# A nanobody on the helices of a DUF4116 protein

The surface this nanobody covers is mostly helical, a mix of hydrophobic and charged side chains on a DUF4116 domain-containing protein from *Polarella glacialis*. The complex structures are computed, and so is every effect on binding; nothing here is measured.

Target sequence: MGLCASSGTGQSKHLTQEQWHEKQALLADLRRDGTLLRHAPAARREDREVVLVAVAQNGLALAHAAAALRAEPEVVMLAVRQNGLALQYAAEALRKDYAVVQAAARQNADSLHYAAPELKHTDLKELRLRQASQASQSLRLPGPLFSPPGRGPRQGGA

Starting nanobody: QVQLQESGGGLVQAGGSLRLSCAGSGRTDSILVVAWFRQAPGKEREFVSSINFLVNSIVYRDSVKGRFTIARDNAANAVYLQMNSLKPEDTAVYYCAAFGWYGPRTYWGQGTQVTVSS

Predicted starting complex, target first:
């Protein structure tokens, strides 16, 4: 018997103790791998708490959230702060939202490819240039000569 | 290996307030979610409220939203449920539940009686 679907956010507010337990078990799995949201029942992909846990682990899990949650600013902000490329799965209105796009671009300036056209060429272009400069600095060779040249590039660290 | 102890129940007149507490002991480091359930005589145990510490998510049953507040007391390793504007239909045994994702199972307290008189 599948989980009973219900409309609206916060479906967990009416769960039986068995359904609540099953939901918590799903959250434990999503904490390890947010992409498992893809296989969750529709009622769970409509559940705000479930989606928040999934996107906190992997922002790209936003692709598997119900449409209403992809239109919710707090959910999308958590997703794009984890992975800016999650912007591609946000509702159109949020891809026009400067604050959402700015948060995505701060995480990964390539996310600007998914922003509404009017935002693609704004002040946010500067973030892309700064991230490219940071990546270039991460590639600096190690100190003394004795480190092998051409060690693989390093991500810009904290 | 997690023990939960509820306290704070009692008799109160309609419109009154009570504060329930759920204290955890044992290996509580694996607990990410605490919930309150309640059960009136002859009825199924029903969800009241929960707090998820991983994403700071709080959920309320519709009938208690705006009247009840769930919150964490980090210093006491406890969760409490502040119940305001109590109604006779809130009369039930209230249970604290916690979910341990490391070796996943639900832990239950013994329950505390809340009685709201007209």
């Amino acid at each position: 018997m599948g989980l009973c679907a219900s409309s609206g956010t916060g479906q967990s507010k009416h769960l039986t103790q068995e359904q609540w337990h099953e939901k918590q078990a799903l959250l434990a799995d999503l904490r390890r791998d947010g992409t498992l949201l893809r296989h969750a029942p529709a009622a769970r992909r409509e559940d705000r708490e479930v989606v928040l846990v999934a996107v906190a682990q992997n922002g790209l899990a936003l692709a598997h959230a119900a449409a209403a949650l992809r239109a919710e600013p707090e959910v999308v902000m958590l997703a794009v702060r984890q992975n800016g490329l999650a912007l591609q799965y946000a509702a159109e209105a949020l891809r026009k939202d400067y604050a959402v796009v700015q948060a995505a671009a701060r995480q990964n300036a390539d996310s600007l490819h998914y922003a509404a056209p009017e935002l693609k060429h704004t002040d946010l272009k500067e973030l892309r240039l700064r991230q490219a400069s940071q990546a270039s600095q991460s590639l600096r060779l190690p100190g003394p000569l004795f480190s092998p040249p051409g060690r693989g590039p390093r991500q810009g660290g904290a | 290996q997690v023990q939960l102890q509820e306290s704070g129940g009692g008799l109160v007149q309609a419109g009154g307030s009570l504060r329930l507490s759920c204290a955890g002991s044992g290996r509580t480091d694996s607990i990410l979610v605490v919930a309150w359930f309640r059960q009136a005589p002859g009825k199924e145990r029903e969800f009241v409220s929960s707090i998820n510490f991983l994403v700071n998510s709080i959920v309320y049953r519709d009938s208690v939203k705006g009247r009840f507040t769930i919150a964490r007391d980090n210093a006491a390793n406890a969760v409490y449920l502040q119940m305001n504007s109590l109604k006779p239909e809130d009369t039930a045994v209230y249970y604290c539940a916690a979910f341990g994702w490391y070796g996943p199972r639900t832990y239950w307290g013994q329950g505390t009686q809340v009685t709201v008189s007209s």

Numbering is sequential along each chain rather than following an antibody scheme. Mutated residues always belong to the nanobody, and the residues they touch belong to the target. Each step is made on, and compared with, the current lead, which is initially the starting nanobody.

## The Trp20 helix and the Glu49 patch

What does N52K/S57P/F99T do, given that CDR2 residues Asn52 and Ser57 touch Glu49, Asn52 with a hydrogen bond, and CDR3 Phe99 lies against Trp20, His21, Gln24 and Ala25?

Predicted binding is greatly reduced, and no reliable pose emerges. Threonine offers much less packing surface than phenylalanine, and proline restricts the backbone, so several causes are plausible.

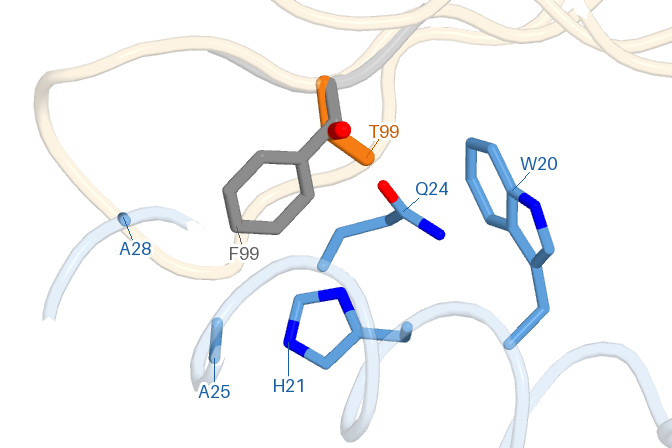
F99T is overlaid on the earlier pose near target Trp20, His21, Gln24 and Ala25, with old side chains gray, new ones orange and target residues blue. The close-ups each come from a single predicted structure, whose polar contacts are dashed; the text counts only contacts that most of the models share.

How does A97K/F99L fare, when CDR3 residues Ala97 and Phe99 both rest on Trp20?

It is predicted to bind far more weakly, with no dependable placement. A long, charged lysine may not fit where alanine meets the indole ring, and leucine lacks the flat face of phenylalanine.

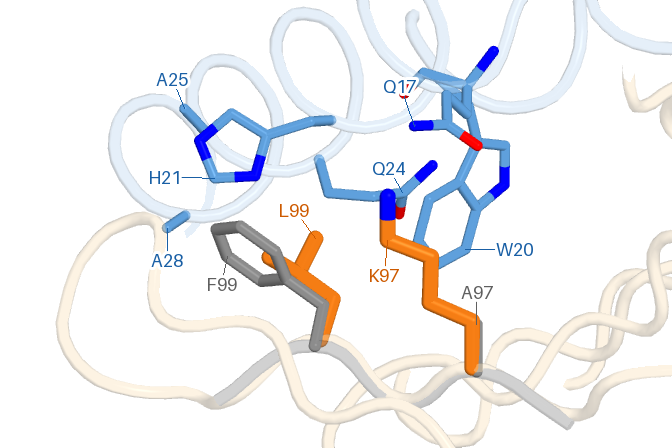
A97K and F99L are overlaid on the earlier pose beside target Trp20, His21 and Gln24.

N52W/V59E replaces Asn52, the partner of Glu49, and CDR2 Val59, which touches Lys13. What follows?

The pair is predicted to impair binding severely. In a different pose, Trp52 contacts Leu27, Glu49 and Val53 and hydrogen-bonds to Glu49, but Glu59 lands near that same carboxylate. Charge repulsion may outweigh the added packing.

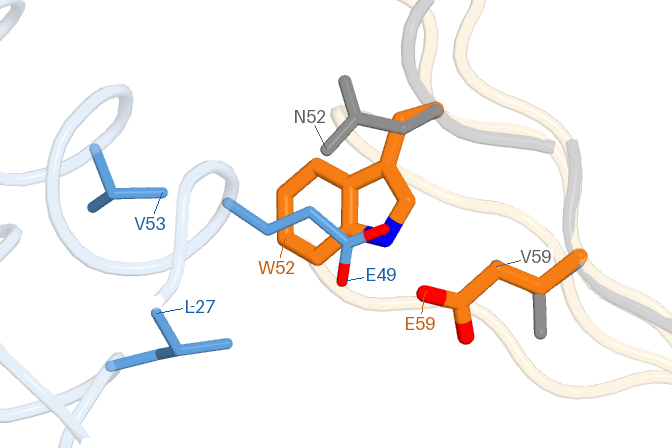
N52W and V59E appear with target Leu27, Glu49 and Val53, the old binder laid onto the new pose.

What about A35T/F99G/R105A, where CDR1 Ala35 sits on Trp20, Phe99 spans that helix, and CDR3 Arg105 grazes His21?

Predicted binding drops sharply, and the model cannot place the nanobody with confidence. Glycine removes the ring and loosens the loop, while threonine may crowd Trp20.

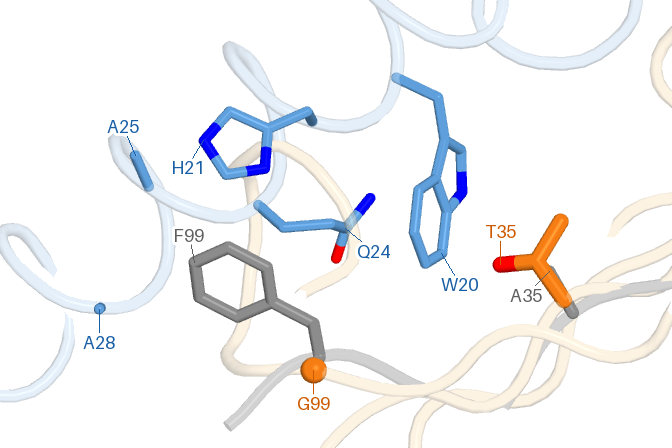
F99G and A35T are overlaid on the earlier pose near target Trp20, His21 and Gln24.

## CDR contacts from His21 to Val53

In CDR3, Trp101 leans on Ala28 and Arg31, Arg105 brushes His21, and Thr106 hydrogen-bonds to His21. What is the effect of W101F/R105F/T106S?

These mutations are predicted to be strongly deleterious, leaving no trustworthy pose. Two substitutions look conservative, but phenylalanine strips the polar groups from positions 101 and 105, which may suit this partly charged surface poorly.

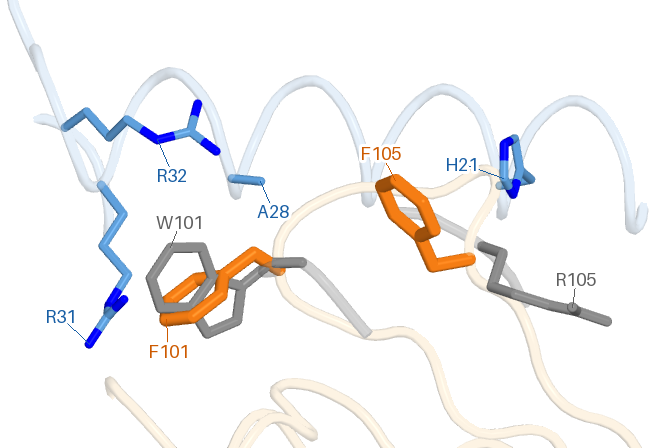
W101F and R105F are overlaid on the earlier pose near target His21, Ala28 and Arg31.

Where does V33H/N52Y/R105L lead, with CDR1 Val33 against Trp20 and Gln24, Asn52 on Glu49, and Arg105 just reaching His21?

The variant is predicted to bind much more weakly, and its position is uncertain. Rings replace two compact interface residues, so crowding is a reasonable guess.

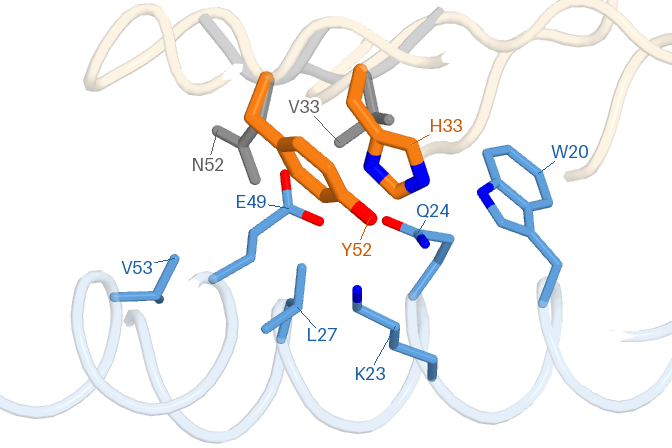
V33H and N52Y are overlaid on the earlier pose among target Trp20, Gln24, Leu27 and Glu49.

N52T/V55L/V59D alters the CDR2 residues that touch Glu49, the Leu52/Val53 pair and Lys13, respectively. How does the interface respond?

Predicted binding is heavily reduced, without a credible pose. Asp59 may meet the repulsion suspected for Glu59, although the changed shapes at positions 52 and 55 could also matter.

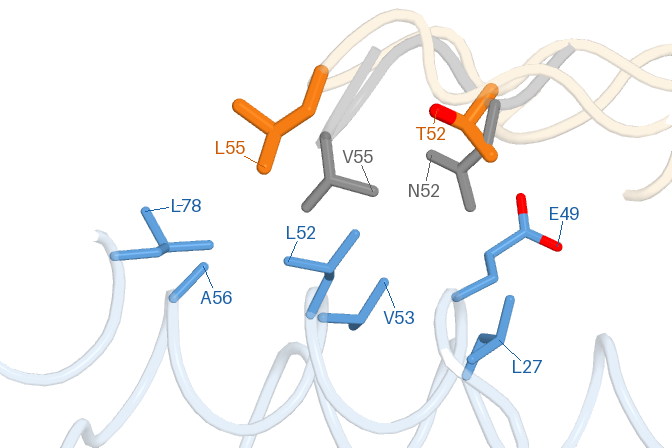
N52T and V55L are overlaid on the earlier pose near target Glu49, Leu52 and Val53.

What happens with V33T/W101Y, which changes the valine on Trp20 and Gln24 and the tryptophan on Ala28 and Arg31?

Predicted binding is improved, and this variant becomes the current lead. Thr33 keeps both contacts and adds a hydrogen bond to Gln24, while Tyr101 rests on Arg31. The pose shifts, and nanobody Asn52 loses its hydrogen bond to Glu49. Threonine plausibly helps by adding a hydroxyl within valine's shape, though the two mutations cannot be separated.

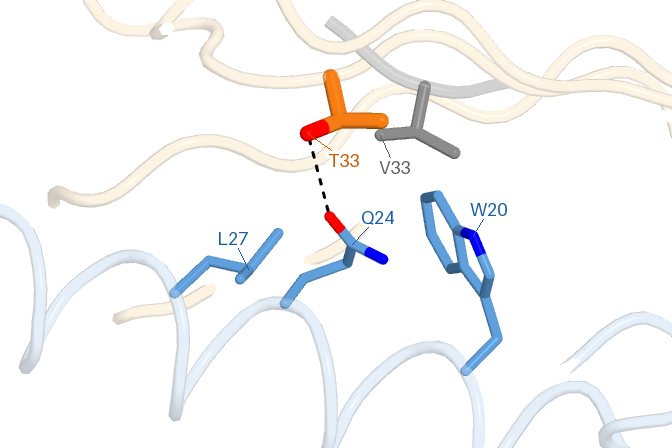
V33T is shown with target Trp20, Gln24 and Leu27.

CDR2 Asn56 has no lasting contact, and Ser57 now hydrogen-bonds to Glu49. What does N56S/S57T bring?

Predicted binding is essentially unchanged, so the current lead stays. Thr57 preserves the hydrogen bond, suggesting that either hydroxyl serves, and Ser56 makes no stable contact. As the pose shifts, nanobody Leu32 gains Leu27, while framework Asp62 loses its salt bridge to Lys13.

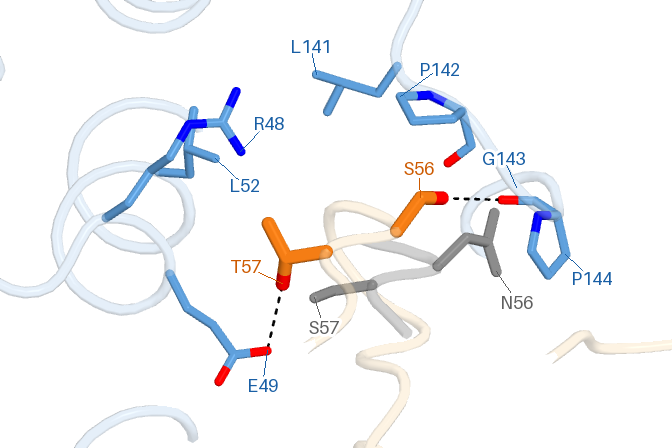
N56S and S57T are shown near target Arg48, Glu49 and Leu52.

How does V55Q/T106V behave, when Val55 nestles against Leu52 and Val53 and Thr106 hydrogen-bonds to His21?

It is predicted to weaken binding drastically, and no convincing pose is found. Either mismatch could be responsible: a polar amide on a hydrophobic patch, or a methyl replacing a bonded hydroxyl.

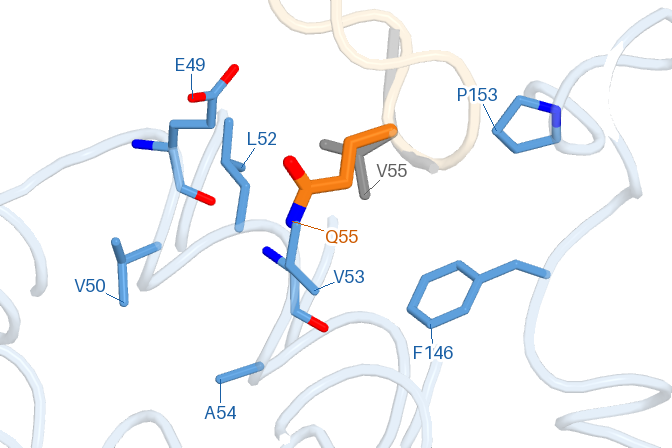
V55Q is overlaid on the earlier pose near target Glu49, Leu52 and Val53.

## The stretch from Trp20 to Arg31

F99H/Y101Q/T106H changes the ring spanning Trp20 to Ala25, the tyrosine on Arg31 and the threonine bonded to His21. What is the result?

Predicted binding is reduced. His99 holds only Trp20 and Gln24, His106 touches His21 without the hydrogen bond, and nanobody Leu32 leaves Ala28. Gln101 does hydrogen-bond to Arg31, but this apparently cannot repay the losses.

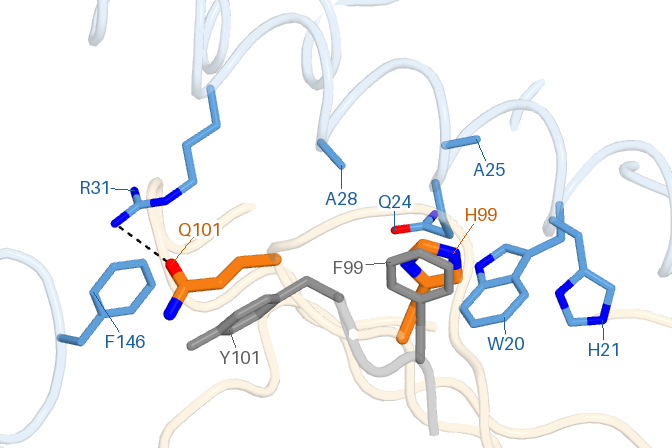
F99H and Y101Q are shown with target Trp20, His21, Gln24 and Arg31.

What comes of L54G/F99L, given that CDR2 Leu54 lies on Arg31 and Val53, and Phe99 on the Trp20 helix?

The variant is predicted to bind more weakly. Gly54 has no lasting contact, and Leu99 misses His21 and Ala25. In the shifted pose, nanobody Thr33 loses its Trp20 packing and Gln24 hydrogen bond. Nanobody Phe47 and Asn52 gain hydrogen bonds, to the Leu15 backbone and Glu49, but lost packing probably dominates.

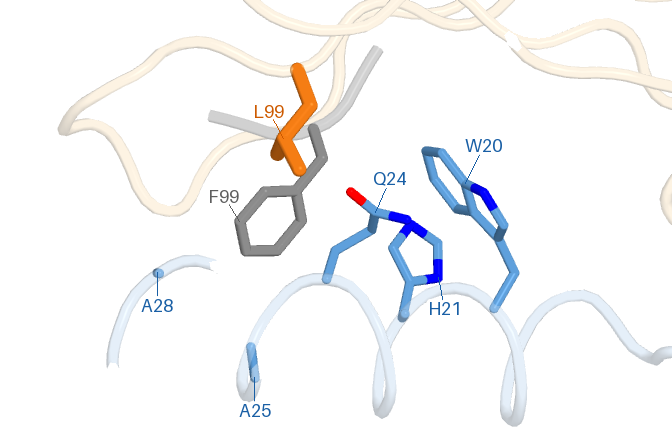
F99L is shown with target Trp20, His21, Gln24 and Ala25.

CDR2 Ile58 makes no stable contact, and CDR3 Pro104 and Arg105 only skim His21. What does I58K/P104K/R105K do?

It is predicted to strengthen binding and takes over as the current lead. Lys104 packs against Ala25 and forms a salt bridge with Asp29, while Lys58 and Lys105 engage little or nothing. The pose shifts, bringing nanobody Val59 onto Ser12. The new charge pair is the likeliest cause, although it is not tested alone.

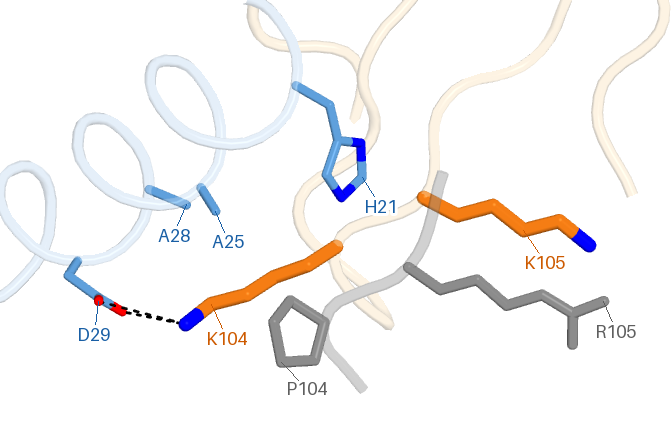
P104K and R105K are shown with target His21, Ala25, Ala28 and Asp29.

How does I31V/V59N/F99A compare, where CDR1 Ile31 grazes Phe146, Val59 touches Ser12, and Phe99 covers its usual stretch of helix?

The combination is predicted to impair binding. Val31 makes no stable contact, Asn59 hydrogen-bonds to Glu49, and Ala99 keeps only Trp20 and Gln24. The pose moves, and nanobody Lys104 loses Ala25 and Asp29, hinting that the ring at 99 helps position CDR3.

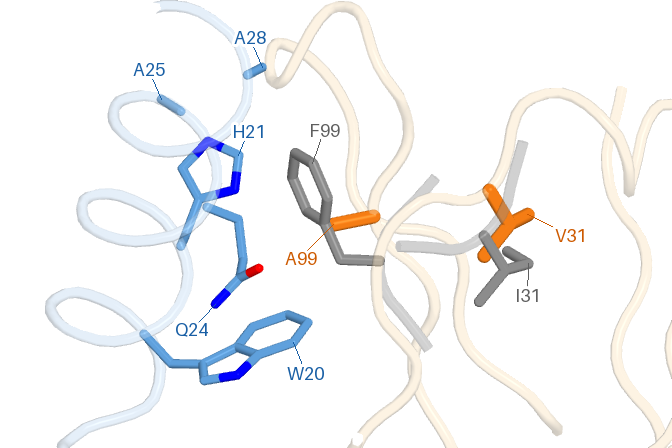
F99A and I31V are shown near target Trp20, His21, Gln24 and Ala25.

## The CDR1 and CDR2 flank and the central helix

CDR1 Thr28 and CDR2 Phe53 lack lasting contacts, while Leu54 rests on Arg31 and Val53. What does T28L/F53W/L54F achieve?

These larger side chains are predicted to weaken binding. Phe54 adds Ala56 to its contacts, but nanobody Leu28 and Trp53 find no partner. Nanobody Asn52 slips off Glu49, and Lys104 comes near the like-charged target Arg32, which may offset the extra packing.

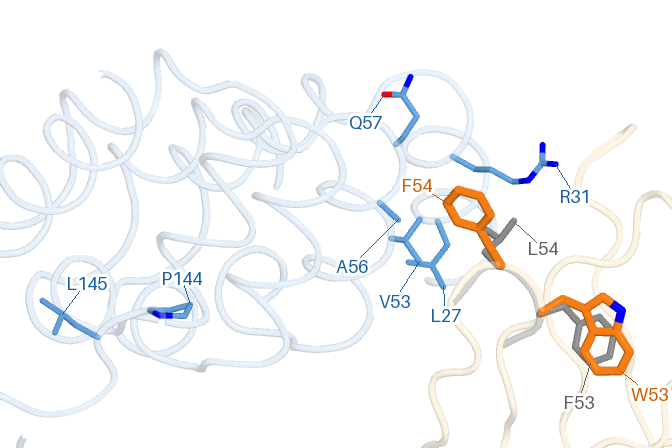
F53W and L54F are shown near target Arg31, Val53 and Ala56.

What about T28V/V55I/K104R, with Thr28 unengaged, Val55 on Leu52 and Val53, and Lys104 on Ala25 and Asp29?

The set is predicted to be neutral and is not carried forward. Ile55 keeps the same partners, and Arg104 keeps the salt bridge while hydrogen-bonding to the Ala25 backbone, so both seem to preserve the needed chemistry. Nanobody Val28, Ser30 and Tyr102 pick up target Pro144, Pro142 and Leu141, without evident benefit.

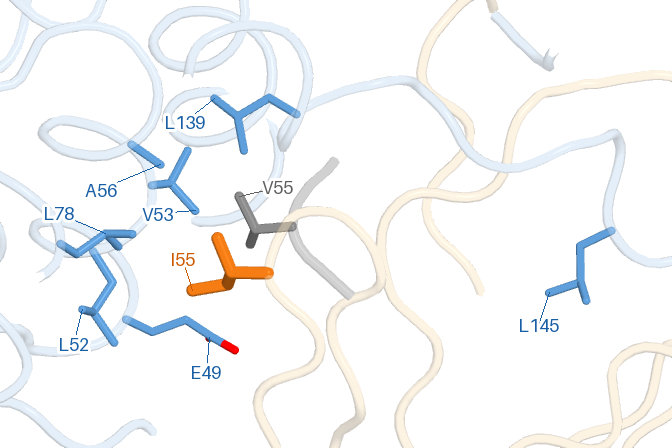
V55I is shown with target Leu52, Val53, Ala56 and Leu78.

T33V/Y101W/K105R restores three starting residues, replacing the threonine on Trp20 and Gln24, the tyrosine on Arg31 and the lysine grazing His21. How does it fare?

The reversion is predicted to be deleterious. In a shifted pose, Val33 loses the hydrogen bond and only brushes the helix, and Arg105 remains peripheral. Trp101 reaches Leu27, Ala28 and Arg31, and new contacts form around target Leu145, yet these apparently count for less than a well-seated Thr33.

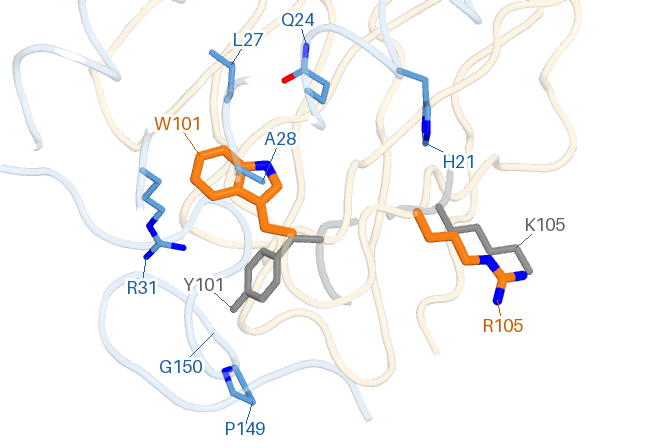
Y101W and K105R are shown with target His21, Leu27, Ala28 and Arg31.

What does D29E/F53Y/F99L do, when the nanobody's own Asp29 and Phe53 have no stable partners and Phe99 spans Trp20 to Ala25?

Predicted binding falls steeply. Glu29 and Tyr53 stay unengaged, and Leu99 retains only Gln24. The pose shifts, and nanobody Leu54, Val59 and Asp62 lose their packing on Val53, Ser12 and Lys13, respectively. Removing the ring is the likeliest cause, though the contacts do not fully explain the size of the drop.

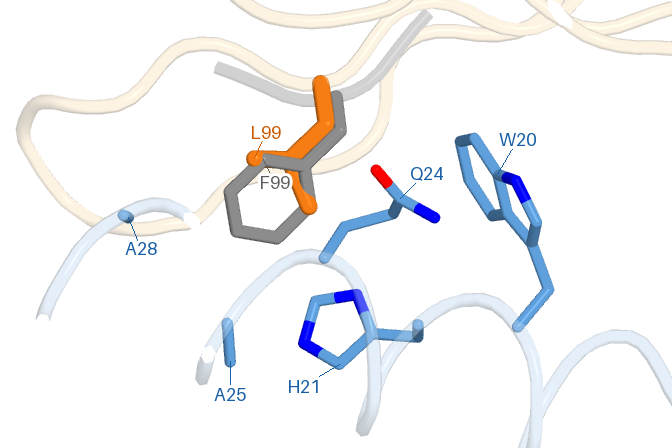
F99L is shown with target Trp20, His21, Gln24 and Ala25.

## What this target wants from a binder

The best design carries V33T/W101Y and I58K/P104K/R105K. It is predicted to bind far more tightly than the starting nanobody, with a confidently modelled interface.

Final nanobody: QVQLQESGGGLVQAGGSLRLSCAGSGRTDSILTVAWFRQAPGKEREFVSSINFLVNSKVYRDSVKGRFTIARDNAANAVYLQMNSLKPEDTAVYYCAAFGYYGKKTYWGQGTQVTVSS

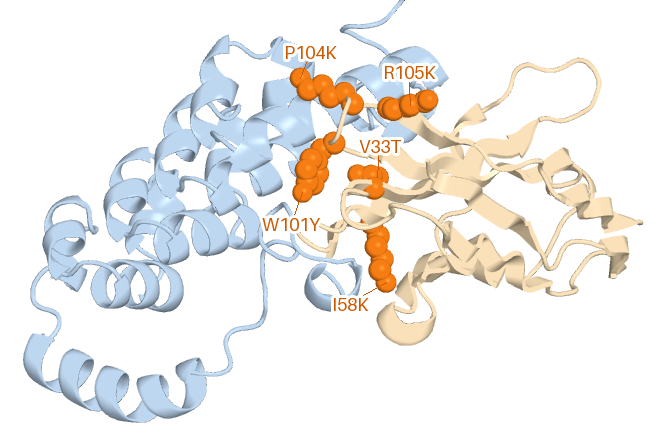
The whole final complex shows the target in pale blue, the binder in pale orange and the side chains that differ from the start as orange spheres.

Every step combines mutations, so preferences at single positions are inferences. The predictions favor a close fit around target Trp20, made by the nanobody's small Ala35 and Ala97, framework Phe37 and Phe47, and above all Phe99. Every variant that replaces Phe99 has reduced predicted binding.

Around that core, they favor nanobody Thr33 bonded to target Gln24, Thr106 bonded to target His21, Tyr101 on target Arg31, and lysine or arginine at 104 opposite target Asp29. In CDR2, they favor Leu54 and a beta-branched hydrophobe, valine or isoleucine, at 55 on the patch around target Val53. Beside target Glu49, they favor keeping Asn52 and a small hydroxyl side chain at 57.

The changes to avoid are an acid at nanobody position 59, bulk at 33, 35, 52 or 97, a polar residue at 55, and loss of the ring at 99. Extra contacts with the target's C-terminal tail bring no evident predicted gain.